Scientist: A phenylalanine on a helix near the target's N-terminus marks this site. The target is a sigma-70 family RNA polymerase sigma factor from Cyclobacteriaceae, possibly one domain of it: MIHPDQFYIIGLLENDKKVIEKIYQNFFNKIKWMIIKNNGSSDDASDIFQESLITIYNKAQKNDFQLTCPFEAFLLLVCRKKWLNILDKNKKFKVTNLEDDGYQFKEESHQLAEESILQEERLSLLTEKFALLGEACRQLLDLSWQGISMEEVAKSLGFTYGYARKKKSECVAKLVSLVKQSPGYQILKW

The starting design is a 65-residue minibinder: GPIEREIAELLKEATNYAELYSVMEKRIRLGIDPEEAARLRQEYFEKAQVLYKRIIELRKELAAQ

A model of the two together, with the target as the first chain:
Amino acid sequence: MIHPDQFYIIGLLENDKKVIEKIYQNFFNKIKWMIIKNNGSSDDASDIFQESLITIYNKAQKNDFQLTCPFEAFLLLVCRKKWLNILDKNKKFKVTNLEDDGYQFKEESHQLAEESILQEERLSLLTEKFALLGEACRQLLDLSWQGISMEEVAKSLGFTYGYARKKKSECVAKLVSLVKQSPGYQILKW
Amino acid sequence: GPIEREIAELLKEATNYAELYSVMEKRIRLGIDPEEAARLRQEYFEKAQVLYKRIIELRKELAAQ
Repeated sequence: MIHPDQFYIIGLLENDKKVIEKIYQNFFNKIKWMIIKNNGSSDDASDIFQESLITIYNKAQKNDFQLTCPFEAFLLLVCRKKWLNILDKNKKFKVTNLEDDGYQFKEESHQLAEESILQEERLSLLTEKFALLGEACRQLLDLSWQGISMEEVAKSLGFTYGYARKKKSECVAKLVSLVKQSPGYQILKW
Repeated sequence: GPIEREIAELLKEATNYAELYSVMEKRIRLGIDPEEAARLRQEYFEKAQVLYKRIIELRKELAAQ
């Protein structure tokens, strides 16, 4: 049965710039996160993503390729296999006998797609609730998440160090409270 | 031509059903009326399926010209 995501396959076959851009907008950051967590760089993620789209394009030119799972799951699997092959070439990780099991492939791709959807919804919920914070909290948290010291954050905002630390704790607690009060919080398996 | 135009129209409609399918999957995951969402998800899946099968047939006719 043809998955509803088949339009991504058709768009790749037709070199449809709008569909290709949608693929990058929807999936690149998720693939990048997977590559970076597995000892890769941002440049590696870009290369793997592009090479994976070319692989899918070439596969789709053969025998009327019909997508039977979510496109995200298929793309993630292709990217993962390519990354593992690169790790093997660099003598950092030996990759042997990585053959796809039809049953195991479908089960793994559904799990990876589910995890990607949960991550996207978590980020969306966090972003929504962050926007509900007061400006002082938003500025403080934005600065503190850039990796600079709390002394530097305090100086930037005109606070004492002690006040900045207390305020950050209050802002984080408020954000967590807003997230936990959301109707969908428990379903996101935070 | 007329075949390419029909493919484009069917693809636009199939893409709309694919988007609706995706929304229903999200509702199921979030627990928002999940039984209704599952029924609608199946309906949109089936509608997109019919359109994709027609598109595949038309693309084969176009390639045979």

Colleague: That residue is target Phe7, which both binder helices touch. All structures and outcomes here are predictions, with no measurements behind them.

Scientist: The first candidate changes binder Tyr21 to Leu and Arg29 to Gln, both in helix 1. Is it worth pursuing?

Colleague: No, it is predicted to bind worse. Leu21 keeps the tyrosine's contact with target Pro4 but loses His3, Gln29 leaves target Ile117, and the binder shifts. The starting design remains the baseline.

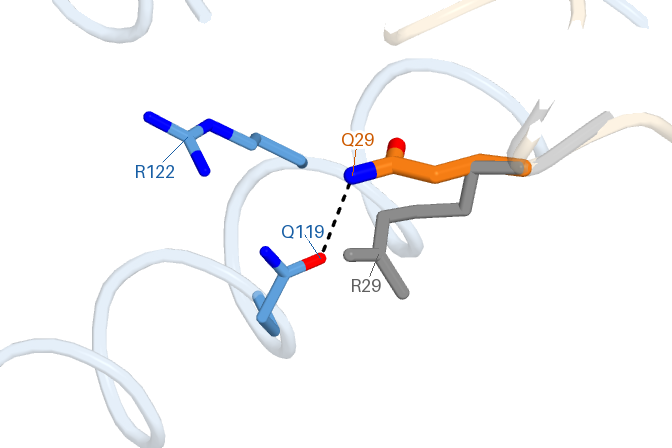
Arg29 to Gln with target Gln119 and Arg122, showing the old side chain in gray, the new in orange and target residues in blue. Dashes in these pictures mark polar contacts in a single prediction; the text goes by what most predictions agree on, which may be fewer bonds.

Scientist: How do Ala18 to Thr and Glu19 to Ser, in helix 1, alter the interaction?

Colleague: The predicted interaction is greatly diminished, with no reliable placement. Ala18 sits against target Pro4 and Phe7, and Glu19 forms a salt bridge with target Lys22. Branched threonine may crowd that spot, while serine lacks the charge.

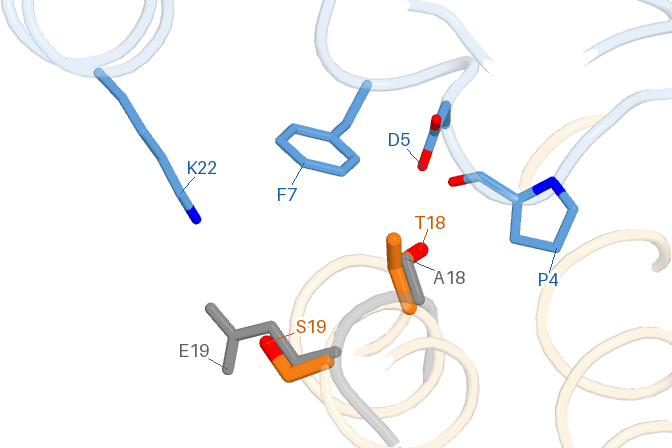
Ala18 to Thr and Glu19 to Ser, overlaid on the baseline's pose, with target Pro4, Phe7 and Lys22.

Scientist: Do Ile32 to Arg in the loop and Phe45 to Tyr in helix 2 enhance affinity?

Colleague: Yes, predicted affinity is enhanced, and this becomes the baseline. Neither residue at 32 steadily touches the target, and Tyr45 keeps target Met1 and Pro4. The binder resettles, bringing its Ile7, Leu11 and Thr15 against target Glu14, Asp16 and Lys22 respectively. That may explain the gain, though neither edit can be credited alone.

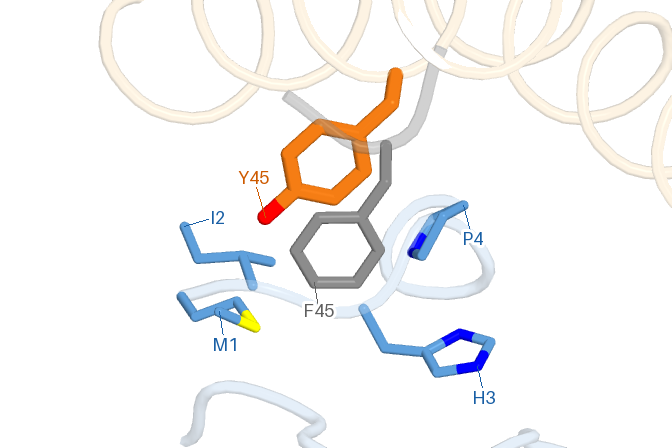
Phe45 to Tyr with target Met1 through Pro4.

Scientist: Is Thr15 to Gly with Tyr21 to His, in helix 1, worth pursuing?

Colleague: No, modelled binding is far worse. Thr15 rests on target Phe7 and Lys22, whereas glycine only grazes Phe7 and may loosen the helix. Binder Ala18 also loses that ring, while His21 keeps target Pro4.

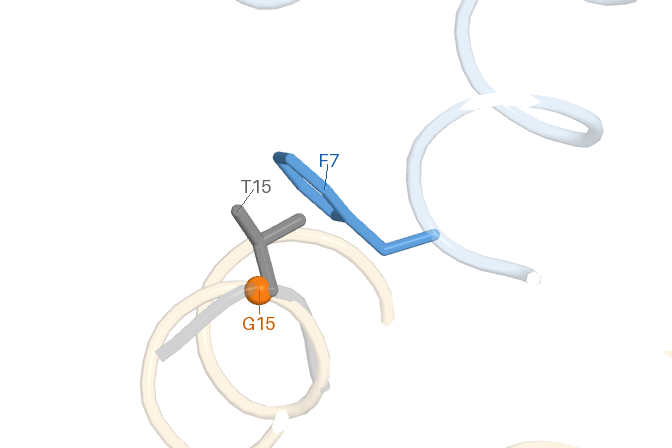
Thr15 to Gly with target Phe7.

Scientist: What do Tyr45 to Ser and Gln49 to His, in helix 2, do to the interaction?

Colleague: They leave it about the same in the prediction, so the baseline stays. Ser45 largely releases target Met1 and Pro4, but His49 reaches Met1 and preserves the hydrogen bond to target Ile2's backbone. Binder Ala48 now meets Pro4, perhaps helping compensate.

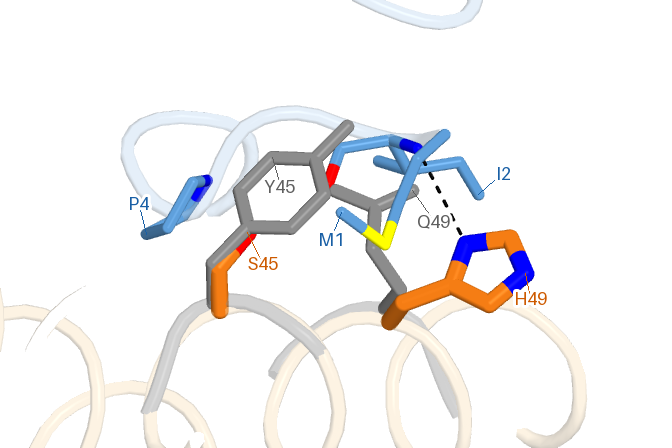
Tyr45 to Ser and Gln49 to His with target Met1, Ile2 and Pro4.

Scientist: Does Thr15 to Ser with Glu19 to Ala improve affinity?

Colleague: No, computed affinity falls sharply. Ser15 still touches target Phe7, but both positions lose target Lys22. Removing the salt bridge and threonine's methyl group could each contribute.

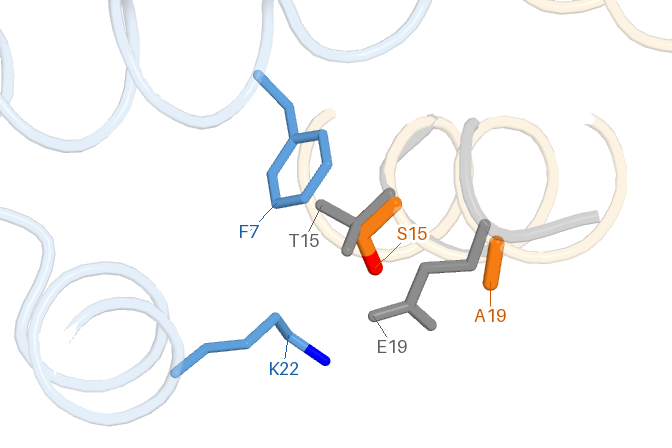
Thr15 to Ser and Glu19 to Ala with target Phe7 and Lys22.

Scientist: Are Tyr52 to His and Arg59 to Thr, in helix 2, worth taking further?

Colleague: No, expected binding is far worse, and the binder's position is uncertain. Tyr52 lies among target Ile2, Pro4, Gln6, Phe7 and Ile10, hydrogen bonding to the backbone of Pro4 and Phe7. Arg59 touches target Leu13 and pairs with Glu14's negative charge. The shorter replacements probably cannot reproduce this.

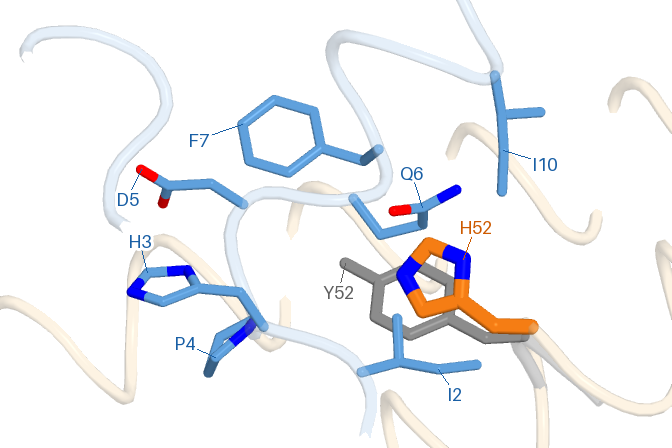
Tyr52 to His, overlaid on the baseline's pose, with target Ile2 through Phe7 and Ile10.

Scientist: How do Thr15 to Leu and Tyr52 to Leu change the interaction?

Colleague: The modelled interaction is much weaker. Leu15 trades target Phe7 for Tyr8 and Val19, keeping Lys22. Leu52 retains only target Ile2 and Phe7 and, having no hydroxyl, loses the backbone hydrogen bonds. Hydrophobicity alone seems insufficient for this pair.

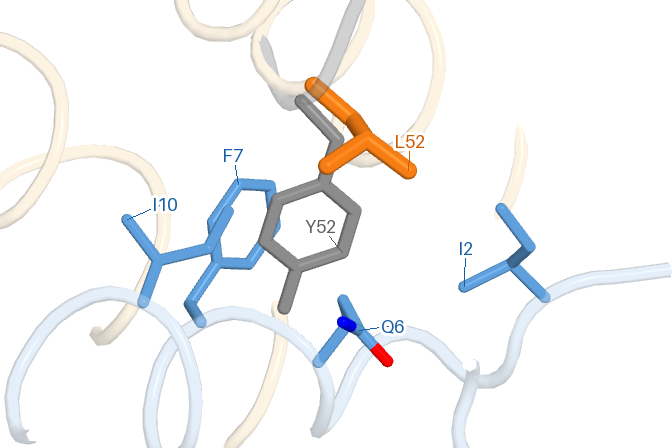
Tyr52 to Leu with target Ile2, Gln6, Phe7 and Ile10.

Scientist: Do Tyr45 to Trp and Ile56 to Met, in helix 2, raise affinity?

Colleague: No, predicted affinity is greatly diminished. Trp45 keeps target Met1 and Pro4, and Met56 keeps target Gln66 while adding Ile2. The contacts don't explain the drop.

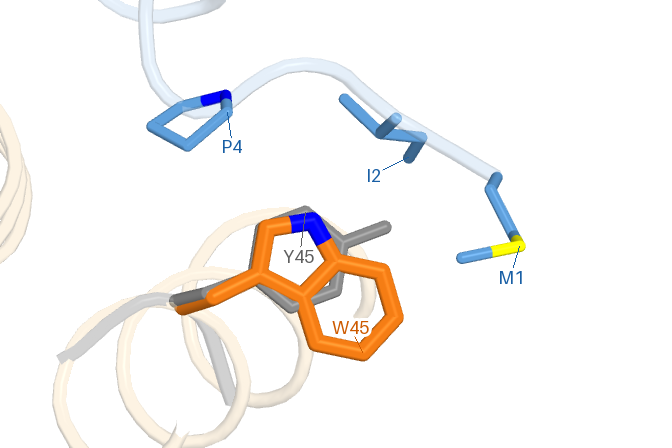
Tyr45 to Trp with target Met1, Ile2 and Pro4.

Scientist: Is Ile55 to Met with Ile56 to Leu worth pursuing?

Colleague: No, it is expected to bind worse. Met55 still meets target Ile10, while position 56 moves from target Gln66 to Asp64 as the binder shifts. Isoleucine's shape may seat this end of helix 2 better.

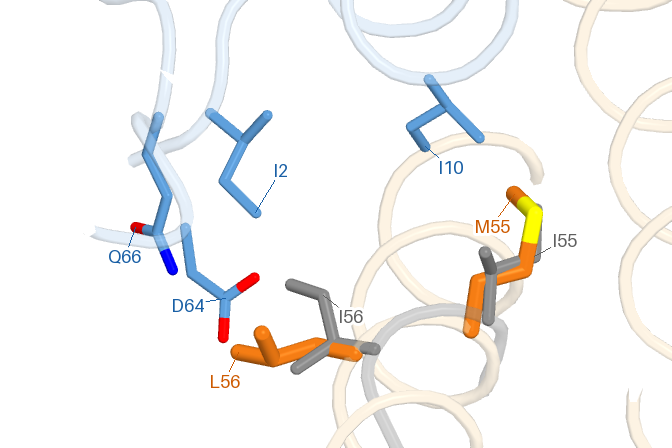
Ile55 to Met and Ile56 to Leu with target Ile10, Asp64 and Gln66.

Scientist: How do Lys12 to Glu in helix 1 and Ala48 to Leu in helix 2 affect the interaction?

Colleague: The computed interaction is enhanced, and both edits join the baseline. Neither old residue has a steady target contact. Leu48 now reaches target Pro4, Glu12 brushes target Lys18, and binder Arg29 gains target Ile117 and a salt bridge to Glu121. Covering proline's nonpolar ring and matching charges could both help.

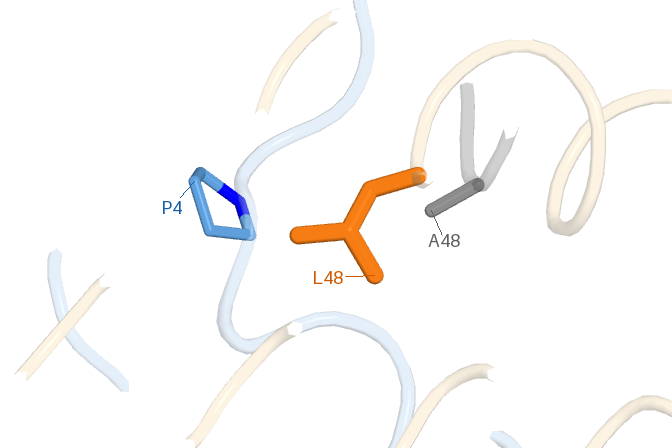
Ala48 to Leu with target Pro4.

Scientist: Does Tyr52 to His with Ile55 to Val enhance affinity over that baseline?

Colleague: No, modelled affinity drops steeply. His52 keeps target Ile2 and Phe7 but loses Pro4, Gln6, Ile10 and the backbone hydrogen bonds. The smaller Val55 only skims target Phe7 and Ile10, so this hydrophobic patch probably goes underfilled.

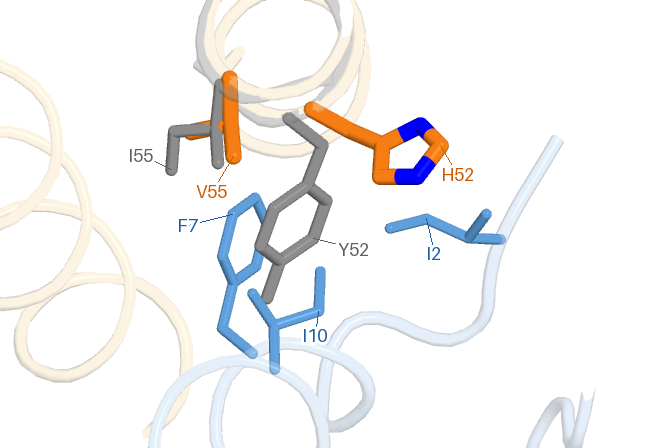
Tyr52 to His and Ile55 to Val with target Ile2, Phe7 and Ile10.

Scientist: Are Ala8 to Ser and Tyr21 to His, in helix 1, worth pursuing?

Colleague: Not for binding, which is predicted to be about unchanged, so neither is kept. Position 8 has no steady contact either way, and histidine's ring meets target Pro4 as tyrosine's does.

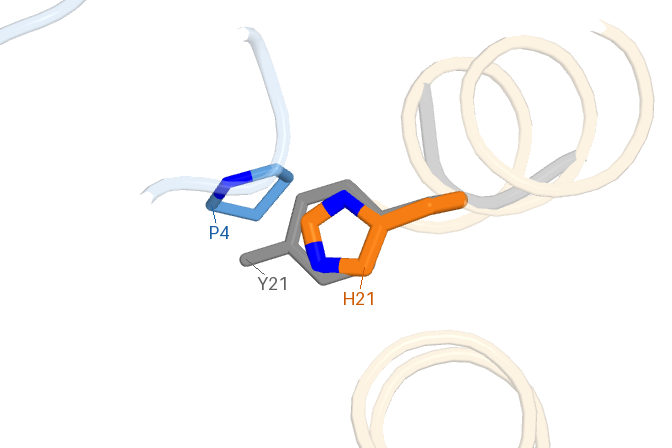
Tyr21 to His with target Pro4.

Scientist: How do Thr15 to Gly and Tyr21 to His alter the interaction on this baseline?

Colleague: The predicted interaction is diminished. His21 keeps target Pro4, while Gly15 loses target Lys22 and most of its contact with Phe7. Since His21 is tolerated alongside Ser8, glycine is the likely cause.

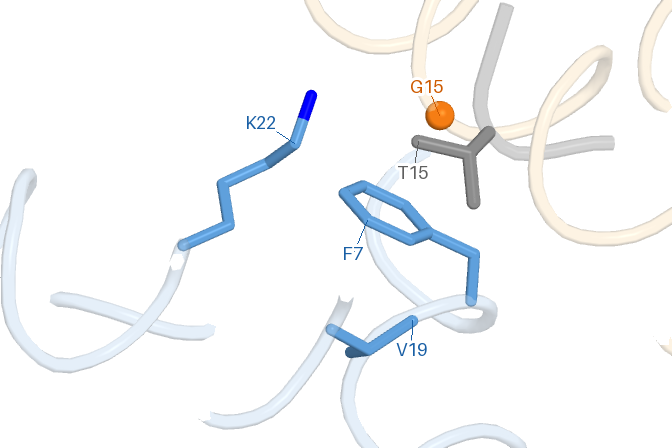
Thr15 to Gly with target Phe7, Val19 and Lys22.

Scientist: Do Leu11 to Tyr and Glu12 to Tyr, in helix 1, improve affinity?

Colleague: No, computed affinity is lower. Tyr11 keeps target Phe7, Ile10 and Asp16, adding Gly11 and a hydrogen bond to Asp16, but loses Val19. Tyr12 leaves target Lys18. Binder Ile7, Thr15 and Arg29 lose target Glu14, Lys22 and Glu121 respectively, which may outweigh the new bond.

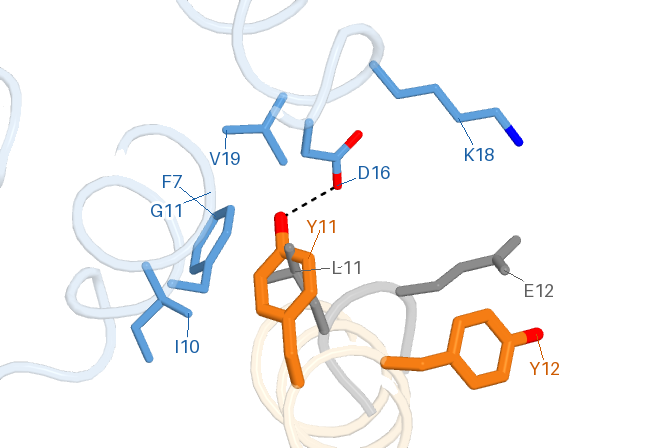
Leu11 to Tyr and Glu12 to Tyr with target Phe7, Gly11, Asp16, Lys18 and Val19.

Scientist: Is Lys53 to Phe with Arg59 to Glu, in helix 2, worth pursuing?

Colleague: No, predicted binding is far worse, and no dependable arrangement emerges. Lys53 only grazes target Ile2, whereas Arg59 forms a salt bridge with target Glu14. A glutamate there could repel that partner, though Phe53 may contribute too.

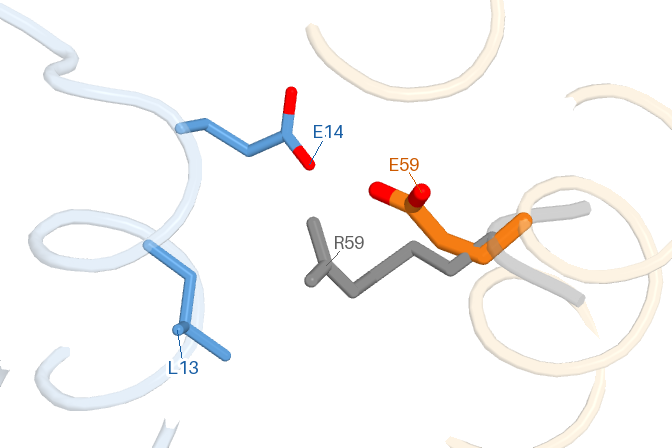
Arg59 to Glu, overlaid on the baseline's pose, with target Leu13 and Glu14.

Scientist: Which design is best overall?

Colleague: The one carrying Lys12 to Glu, Ile32 to Arg, Phe45 to Tyr and Ala48 to Leu, predicted to bind far better than the start through a confidently modelled interface: GPIEREIAELLEEATNYAELYSVMEKRIRLGRDPEEAARLRQEYYEKLQVLYKRIIELRKELAAQ

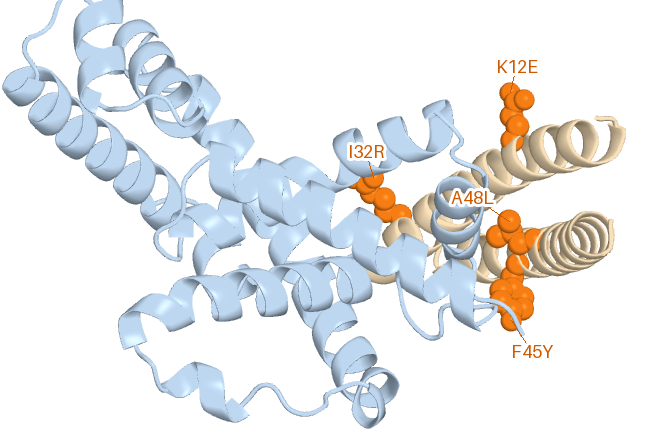
The final complex, with the target pale blue, the binder pale orange and side chains differing from the start as orange spheres.

Scientist: What does this target want from a binder?

Colleague: The predictions favor close nonpolar packing around target Pro4, Phe7 and Ile10. Binder Tyr52 appears central, offering both a ring and backbone hydrogen bonds. Binder Leu11, Thr15 and small Ala18 surround Phe7, Ile55 covers Ile10, and Leu48 joins rings at 21 and 45 against Pro4. Histidine seems acceptable at binder position 21, as does serine at 45 when paired with histidine at 49, which preserves glutamine's hydrogen bond to target Ile2.

Around that patch, they favor complementary charges: binder Glu19 with target Lys22, binder Arg59 with target Glu14, and binder Arg29 with target Glu121. In the binder, they argue against glycine at 15, histidine or leucine at 52, and losing the charge at 19 or reversing or removing it at 59. Extra bulk at 11 or 45 and replacements for the isoleucines at 55 and 56 also appear unfavorable. Because the edits come in pairs, each of these single-position preferences is an inference.